Side-chain replacements in a nanobody modelled against a Planctomycetota protein

The target was a cytoplasmic protein from a Planctomycetota bacterium, or possibly one domain of it: MSGRGLSEACPVQPIGGSPIIEYPTDWSYTLLGWDEAEIRAAVGEIIPTTEHTLCFSHRSKRGTYCSLELVIEVVTEEERLDLYTRLGEHEAIRMVL

The starting binder was a nanobody, numbered here sequentially along its chain: EVQLVESGGGLVQPGGSLRLSCAASGVTFSTSDMGWFRQAPGKGREFVATHQLLRYSSRTNYADSVKGRFTISRDNAGNSVYLQMNSLRAEDTAVYYCLFVDPRRASGGSPAPYWGQGTQVTVSS

Folding the sequences together gives this model.
């Protein structure tokens, strides 16, 4: 089962690429924030109908932040950069990597 | 080639201050998000502070353990990001890494974050 915001452990995969990005392509965003559930809710608000994989990646030693990996197909560079901005602007997401 | 060089670390007594600097080259500094992470021996990297660009403004974020003591700032003209650290405590001892994310630069199917080499901060009584 691949993710529409469902929780699952991140597969360890290299996402292939080249110096020139050819669209459409799968793209990976690392989402840092304080609360996994709030990050997942934020992704659901931003991309409610688009197929994606969202999995837990890391929680800090003191549990003060966590990271999730969002993998989603992007069709254009404009879409990719717009999504980066929209994810980063959401209050649940402290940084997009 | 992207290069990030941290400086300003050192040995300081509890309650003291340090200012870390991270100079960047080979990047579009004015469109990038930036941050500081730290790593104590034998531990994973830990979020400290970020400076994010928003559509019409910017936002800073801090780990709870450093709020009120640390301040991140950026200098686009000098291609640098800073971390002012006040009221230092023994638990702040770590290697501090600057982080730079330029969403327009990409490799391997993701925006590859660029990390500096690190600068040691030691807080010892």
């Amino acid at each position: 089962m691949s993710g529409r915001g469902l929780s699952e452990a991140c597969p360890v995969q290299p996402i292939g690429g080249s110096p020139i990005i050819e669209y459409p392509t799968d793209w990976s965003y690392t989402l840092l924030g304080w609360d996994e559930a709030e990050i997942r809710a934020a992704v659901g608000e931003i991309i409610p109908t688009t197929e994606h994989t969202l999995c837990f990646s890391h929680r800090s030693k003191r549990g003060t932040y966590c990271s999730l990996e969002l993998v989603i197909e992007v069709v254009t560079e404009e879409e990719r950069l717009d999504l980066y901005t929209r994810l980063g602007e959401h209050e649940a997401i402290r940084m997009v990597l | 080639e992207v290069q990030l060089v941290e400086s300003g670390g050192g040995l300081v007594q509890p309650g003291g201050s340090l200012r870390l600097s991270c100079a960047a080259s080979g990047v579009t500094f004015s469109t990038s998000d930036m941050g500081w992470f730290r790593q104590a021996p034998g531990k994973g990297r830990e979020f400290v502070a970020t400076h994010q660009l928003l559509r019409y403004s910017s936002r800073t974020n801090y780990a709870d353990s450093v709020k009120g003591r640390f301040t991140i700032s950026r200098d686009n003209a000098g291609n640098s990001v800073y971390l002012q650290m006040n009221s230092l405590r023994a638990e702040d001892t770590a290697v501090y890494y600057c982080l730079f994310v330029d969403p327009r630069r990409a490799s391997g199917g993701s925006p590859a974050p660029y990390w500096g080499q690190g600068t040691q901060v030691t807080v010892s009584s």

All structures and effects on binding described here were estimates from a prediction model, and none was measured.

The first variant, Q52W/A106R, was predicted to be harmful. In the starting binder, Q52 of CDR2 hydrogen-bonded to the backbone of target R94, and A106 of CDR3 rested against target W27. The variant could not be placed reliably on the target, so crowding by either larger side chain remained only a possible explanation.

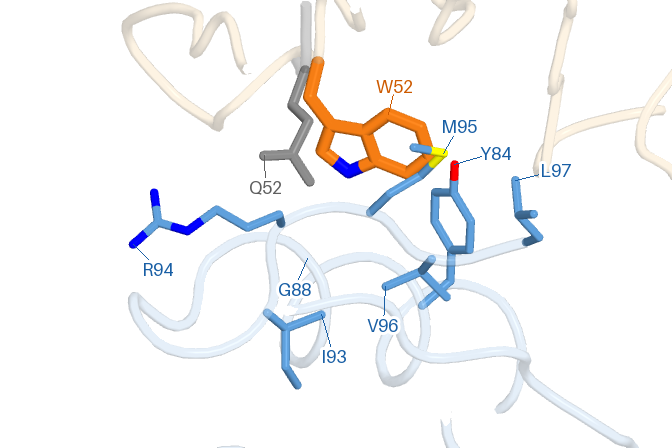
Q52W is shown near target Y84, G88 and I93 to L97, with the old side chain in gray, the new one in orange and target residues in blue. These views use one predicted model apiece and draw its polar contacts as dashes; some don't hold up in repeat predictions, and the text doesn't count them.

G108F/G109L, in CDR3, left predicted binding about the same. Binder F108 reached target I15 and W27, while L109 lay against target G17, S18 and P19. However, the backbone hydrogen bond from position 109 to target S28 disappeared, as did the contacts of binder P111 with target W27 and L97. The added surface may simply have offset these losses.

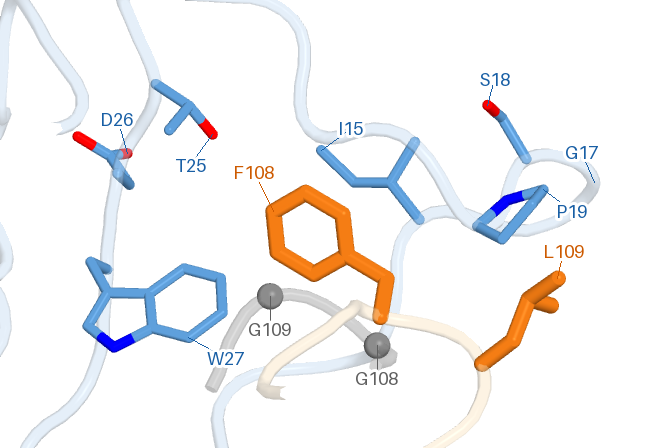
G108F/G109L is shown with target I15, G17 to P19 and T25 to W27.

S110G was predicted to be harmless but brought no gain. The CDR3 serine had leaned on target S28, whereas glycine only grazed W27 and S28, suggesting that the serine side chain contributed little.

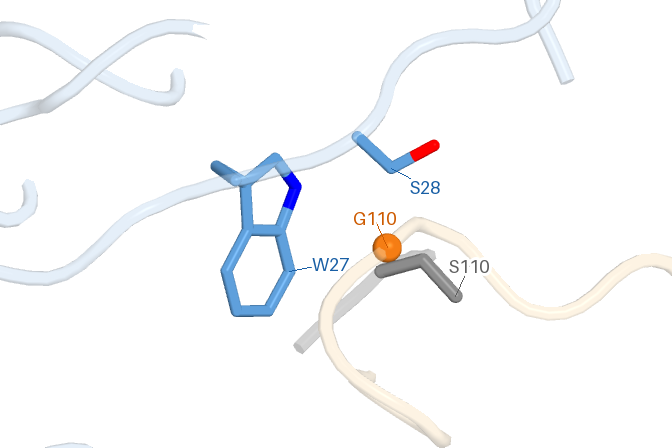
S110G is shown beside target W27 and S28.

P113K, further along CDR3, was predicted to boost binding and became the current lead. The proline had made no consistent contact, but lysine lay against target L97, and binder P111 additionally reached target Y84. The hydrocarbon stem of lysine can cover a leucine while its charge stays in water. That contact, or a loop freed from the constraint of proline, may have accounted for the gain.

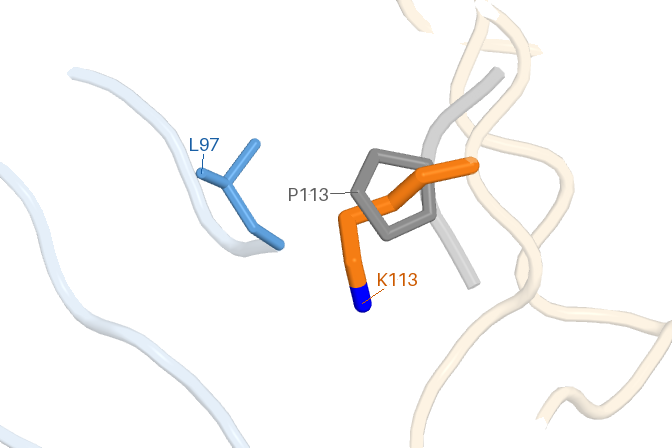
P113K is shown beside target L97.

The CDR2 pair T50I/Q52K was inferior to the current lead by the score. Isoleucine kept the threonine's contact with target M95 but could not reproduce its hydrogen bond to the R94 backbone. Lysine, replacing a glutamine only loosely engaged in this lead, bonded to the backbone of target G88, I93 and R94. Meanwhile, binder R55 lost its salt bridge to target D82 and binder R59 its bond to the target I93 backbone, so the new bonds possibly came at the neighbours' expense.

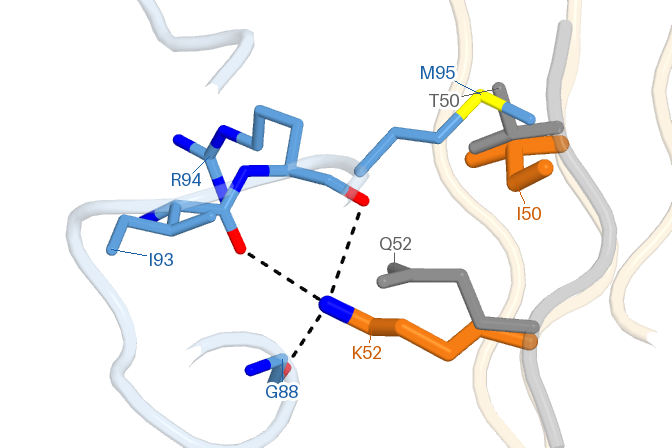
T50I/Q52K is shown with target G88, I93, R94 and M95.

G35M/S110Y gave a predicted loss. Methionine in CDR1 pressed against target M95, which glycine had scarcely reached, and tyrosine kept the contact with target S28 while hydrogen-bonding to E69. Elsewhere, binder F37, R45 and L99 lost contacts with target L32, Y65 and M95, respectively. The added bulk may have displaced an already fitted surface.

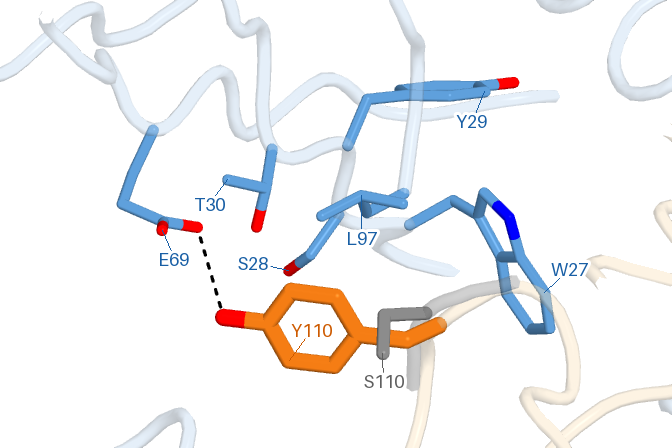
S110Y is shown with target W27 to T30, E69 and L97.

S110G, now made in the lead carrying K113, again produced no appreciable predicted change. As before, the contact with target S28 faded at no evident cost.

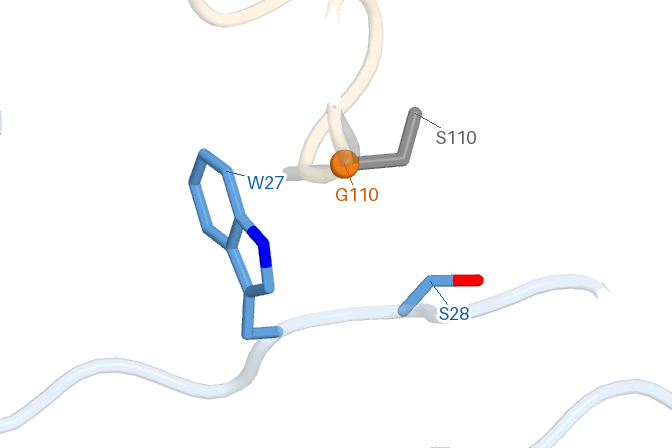
S110G is shown in the K113 background beside target W27 and S28.

T31N/A106S/S110G scored about level with the current lead. Neither residue at CDR1 position 31 engaged the target consistently, and G110 again only brushed it. Serine at binder position 106 sat against target I21 and W27 as alanine had, suggesting that either small side chain fitted there.

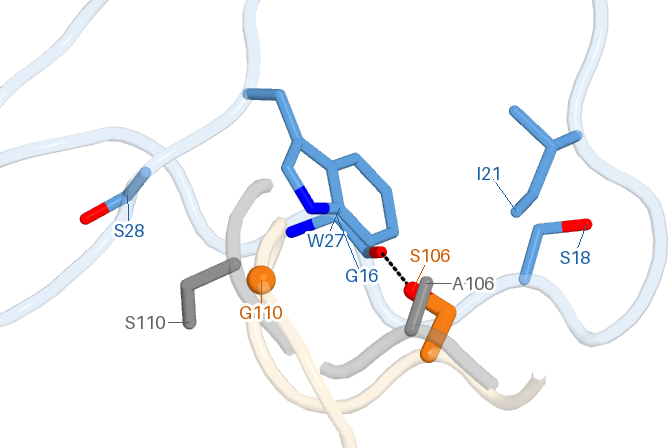
A106S and S110G are shown with target G16, S18, I21, W27 and S28.

R55K/V101L/P111V was predicted to diminish binding. Binder R55, in CDR2, had formed salt bridges with D82 and E89 on a target helix, and lysine held no lasting contact despite its equal charge. In CDR3, L101 and V111 still met target L97, but both lost Y84, and V111 also lost W27. These chemically conservative replacements thus thinned both polar and hydrophobic contacts, although their separate costs were unknown.

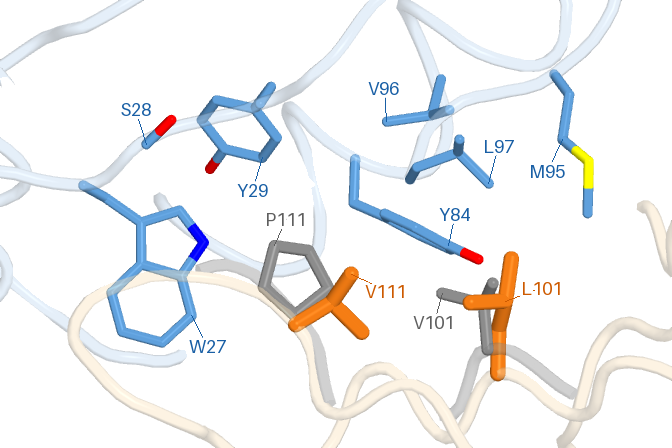
V101L and P111V are shown with target W27 to Y29, Y84 and M95 to L97.

A large predicted loss followed P103I/S110N. Isoleucine retained the CDR3 proline's backbone bond to target R80 and its contact with Y84, and added L81, while asparagine sat only loosely near target S28. Further away, binder R45 lost its bond to target Y65, and binder R55 and R59 lost interactions with target E89. Proline may have held the loop in a useful shape, since the local contacts did not explain so large an effect.

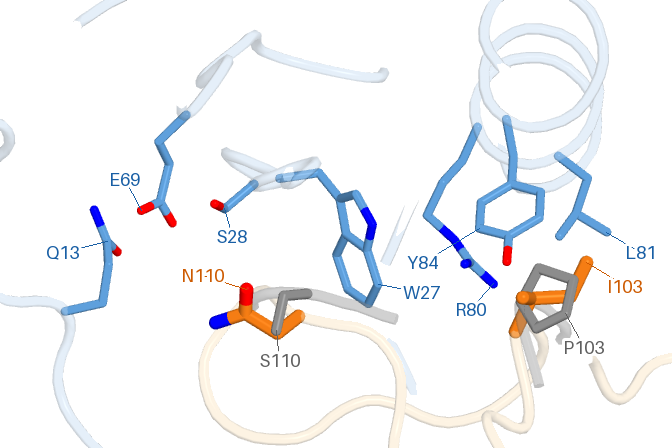
P103I/S110N is shown with target Q13, W27, S28, E69, R80, L81 and Y84.

L99P/P103F was also far inferior by the score. Proline at CDR3 position 99 largely gave up the leucine's contact with target M95. Binder F103 preserved the contacts with target R80 and Y84, but binder D33 in CDR1 lost its hold on Y84, and binder R55 its salt bridge to target D82. Introducing one proline and removing another plausibly reshaped CDR3.

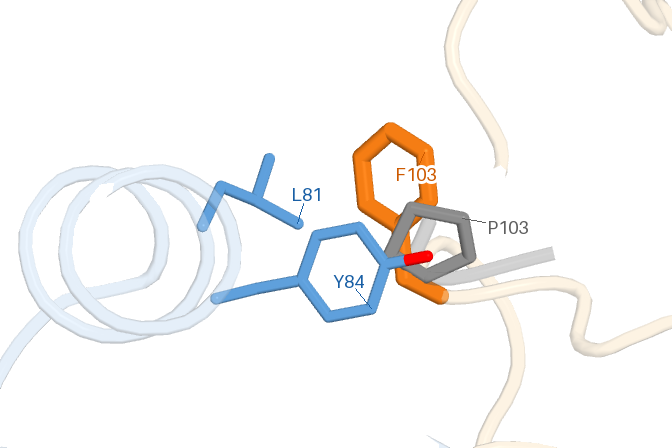
P103F is shown beside target L81 and Y84.

S110A was predicted to be harmless, and the current lead was retained. Alanine rested on target S28 as serine had, again suggesting that the hydroxyl was dispensable.

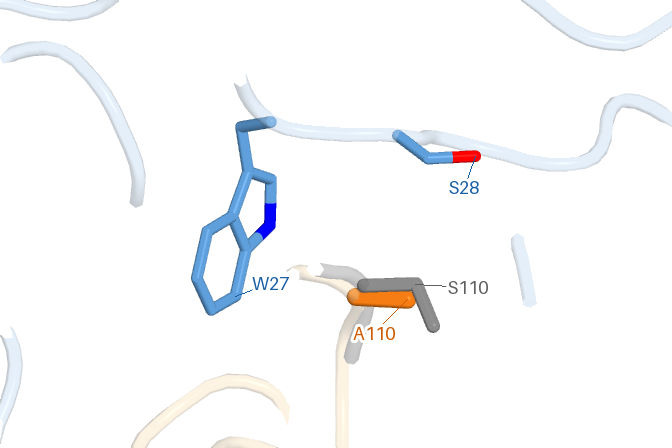
S110A is shown beside target W27 and S28.

R104K/G109R/P111I amounted to neither a predicted gain nor a loss. Within CDR3, K104 kept the arginine's contact with target L81, and R109 kept the glycine's backbone bond to target S28. Binder I111 held target Y84 and L97 but not W27, and binder V101 slipped away from Y84 and L97. The contacts did not reveal why these losses were tolerated.

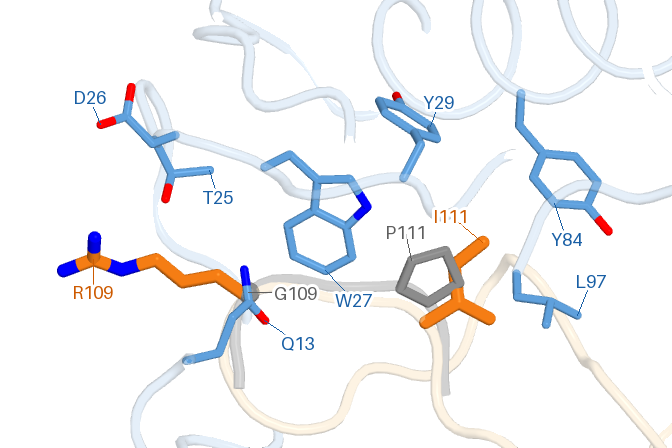
G109R and P111I are shown with target Q13, T25 to W27, Y29, Y84 and L97.

Q52D/V101Y/G109V was predicted to be very harmful. No dependable arrangement of the complex emerged, leaving no new contacts to interpret. Tyrosine may have been too large for the valine's place against target Y84 and L97. Alternatively, aspartate may have been repelled by target backbone carbonyls near R94, or the branched valine may have strained the backbone pairing with target S28.

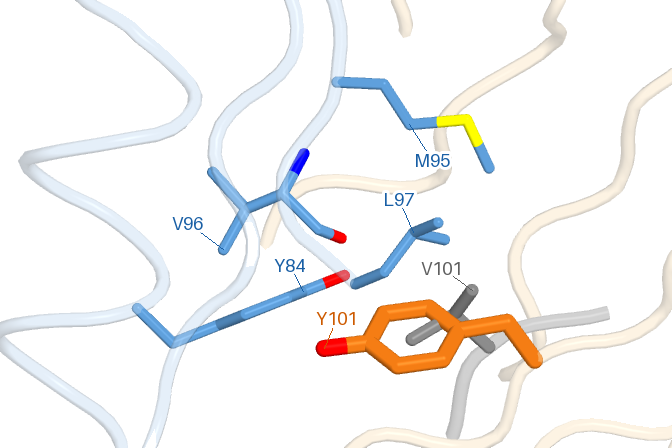
V101Y is shown with target Y84, M95, V96 and L97.

L54G/G109N yielded a predicted gain and became the current lead. Glycine at CDR2 position 54 all but abandoned the leucine's contact with the charged target E89. Binder N109 preserved the backbone bond to target S28, lay against W27, and hydrogen-bonded to T25 and the D26 backbone. A short amide suits the exposed polar groups of a strand, making asparagine the likelier contributor, although neither replacement was tested alone.

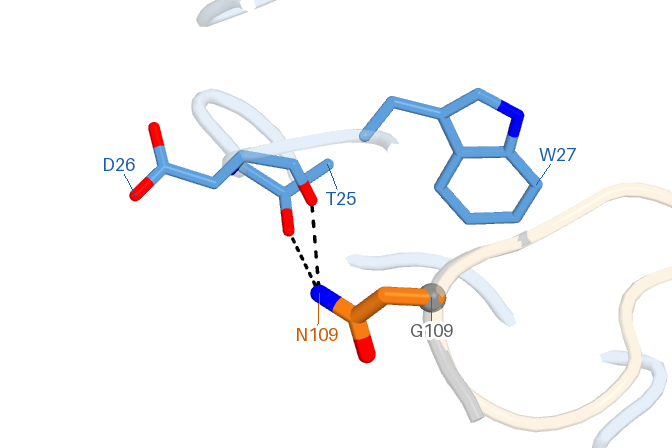
G109N is shown with target T25, D26 and W27.

R59Q/S110F/P111M was predicted to diminish binding sharply. Binder R59, in CDR2, had bonded to the backbone of target G88, H90 and I93, whereas glutamine merely rested against E89. Binder F110 met target S28 and E69, and M111 exchanged target W27 for V96. Binder N109 also lost its bonds to target T25 and D26, suggesting that its larger neighbours had shifted the loop.

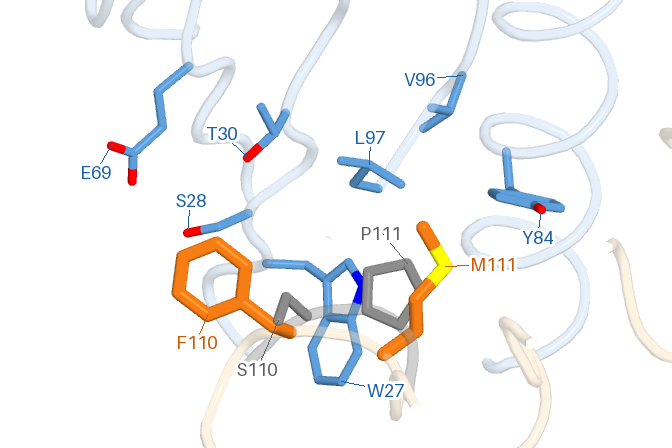
S110F and P111M are shown with target W27, S28, T30, E69, Y84, V96 and L97.

With R104Y, predicted binding was essentially unchanged. Tyrosine lay against target L81 as arginine and lysine had, so this contact seemed to depend on nonpolar surface rather than charge.

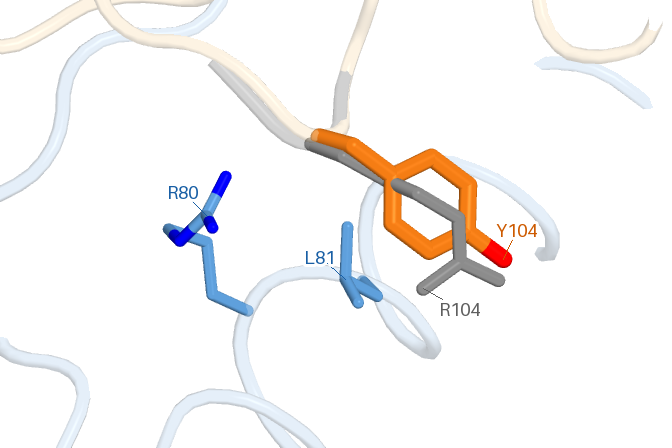
R104Y is shown beside target R80 and L81.

T50G/Q52M/R59Y, all in CDR2, was superior by the score and became the current lead. Binder G50 gave up the threonine's contacts with target R94 and M95. Binder M52 only skimmed those residues, losing the bonds that glutamine had made to the target G88 and M95 backbone in the preceding lead. Binder Y59 lay across target G88 and E89 and bonded to their backbone, without the arginine's positive charge near target R94. Framework F47 also reached target M95, perhaps using space vacated by threonine. Relief of repulsion and a closer fit could both have helped, but no replacement was isolated.

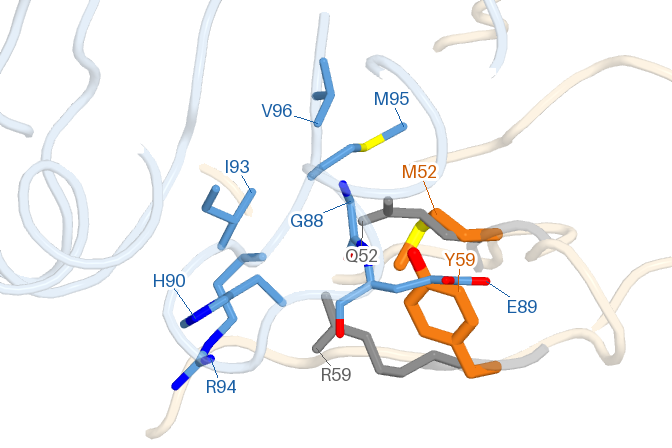
Q52M and R59Y are shown with target G88 to H90 and I93 to V96.

The best design therefore carried T50G/Q52M/L54G/R59Y/G109N/P113K. It was far superior to the starting binder by the score, and its interface was predicted with confidence.

Its sequence was: EVQLVESGGGLVQPGGSLRLSCAASGVTFSTSDMGWFRQAPGKGREFVAGHMLGRYSSYTNYADSVKGRFTISRDNAGNSVYLQMNSLRAEDTAVYYCLFVDPRRASGNSPAKYWGQGTQVTVSS

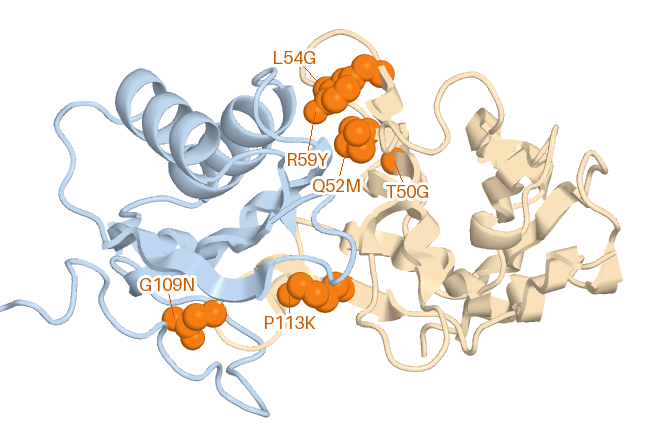
The final complex is shown with the target in pale blue, the binder in pale orange and the side chains that differ from the start as orange spheres.

Overall, the predictions favored a binder that covered target W27, Y84, M95 and L97 with closely fitting nonpolar groups. Binder L99, V101, P103 and P111 supplied these, together with the stem of K113, the only helpful replacement tested alone. Binder D33 hydrogen-bonded to target Y84, while framework F37 and F47 covered target L32 and M95, and framework E46 paired with target R62. Along the target helix, the favored arrangement had binder R55 opposite D82 and a tyrosine at binder position 59 over G88 and E89. Along the target strand from T25 to S28, it had an asparagine at binder position 109, bonding through both side chain and backbone.

The predictions tolerated lysine or tyrosine at binder position 104 and small residues at 106 and 110. They disfavored variants that replaced P103, put proline at 99, enlarged 101 or 110, or placed tryptophan or a charge at 52, though each of these came with other replacements. New contacts generally brought no predicted benefit when established ones were lost around them.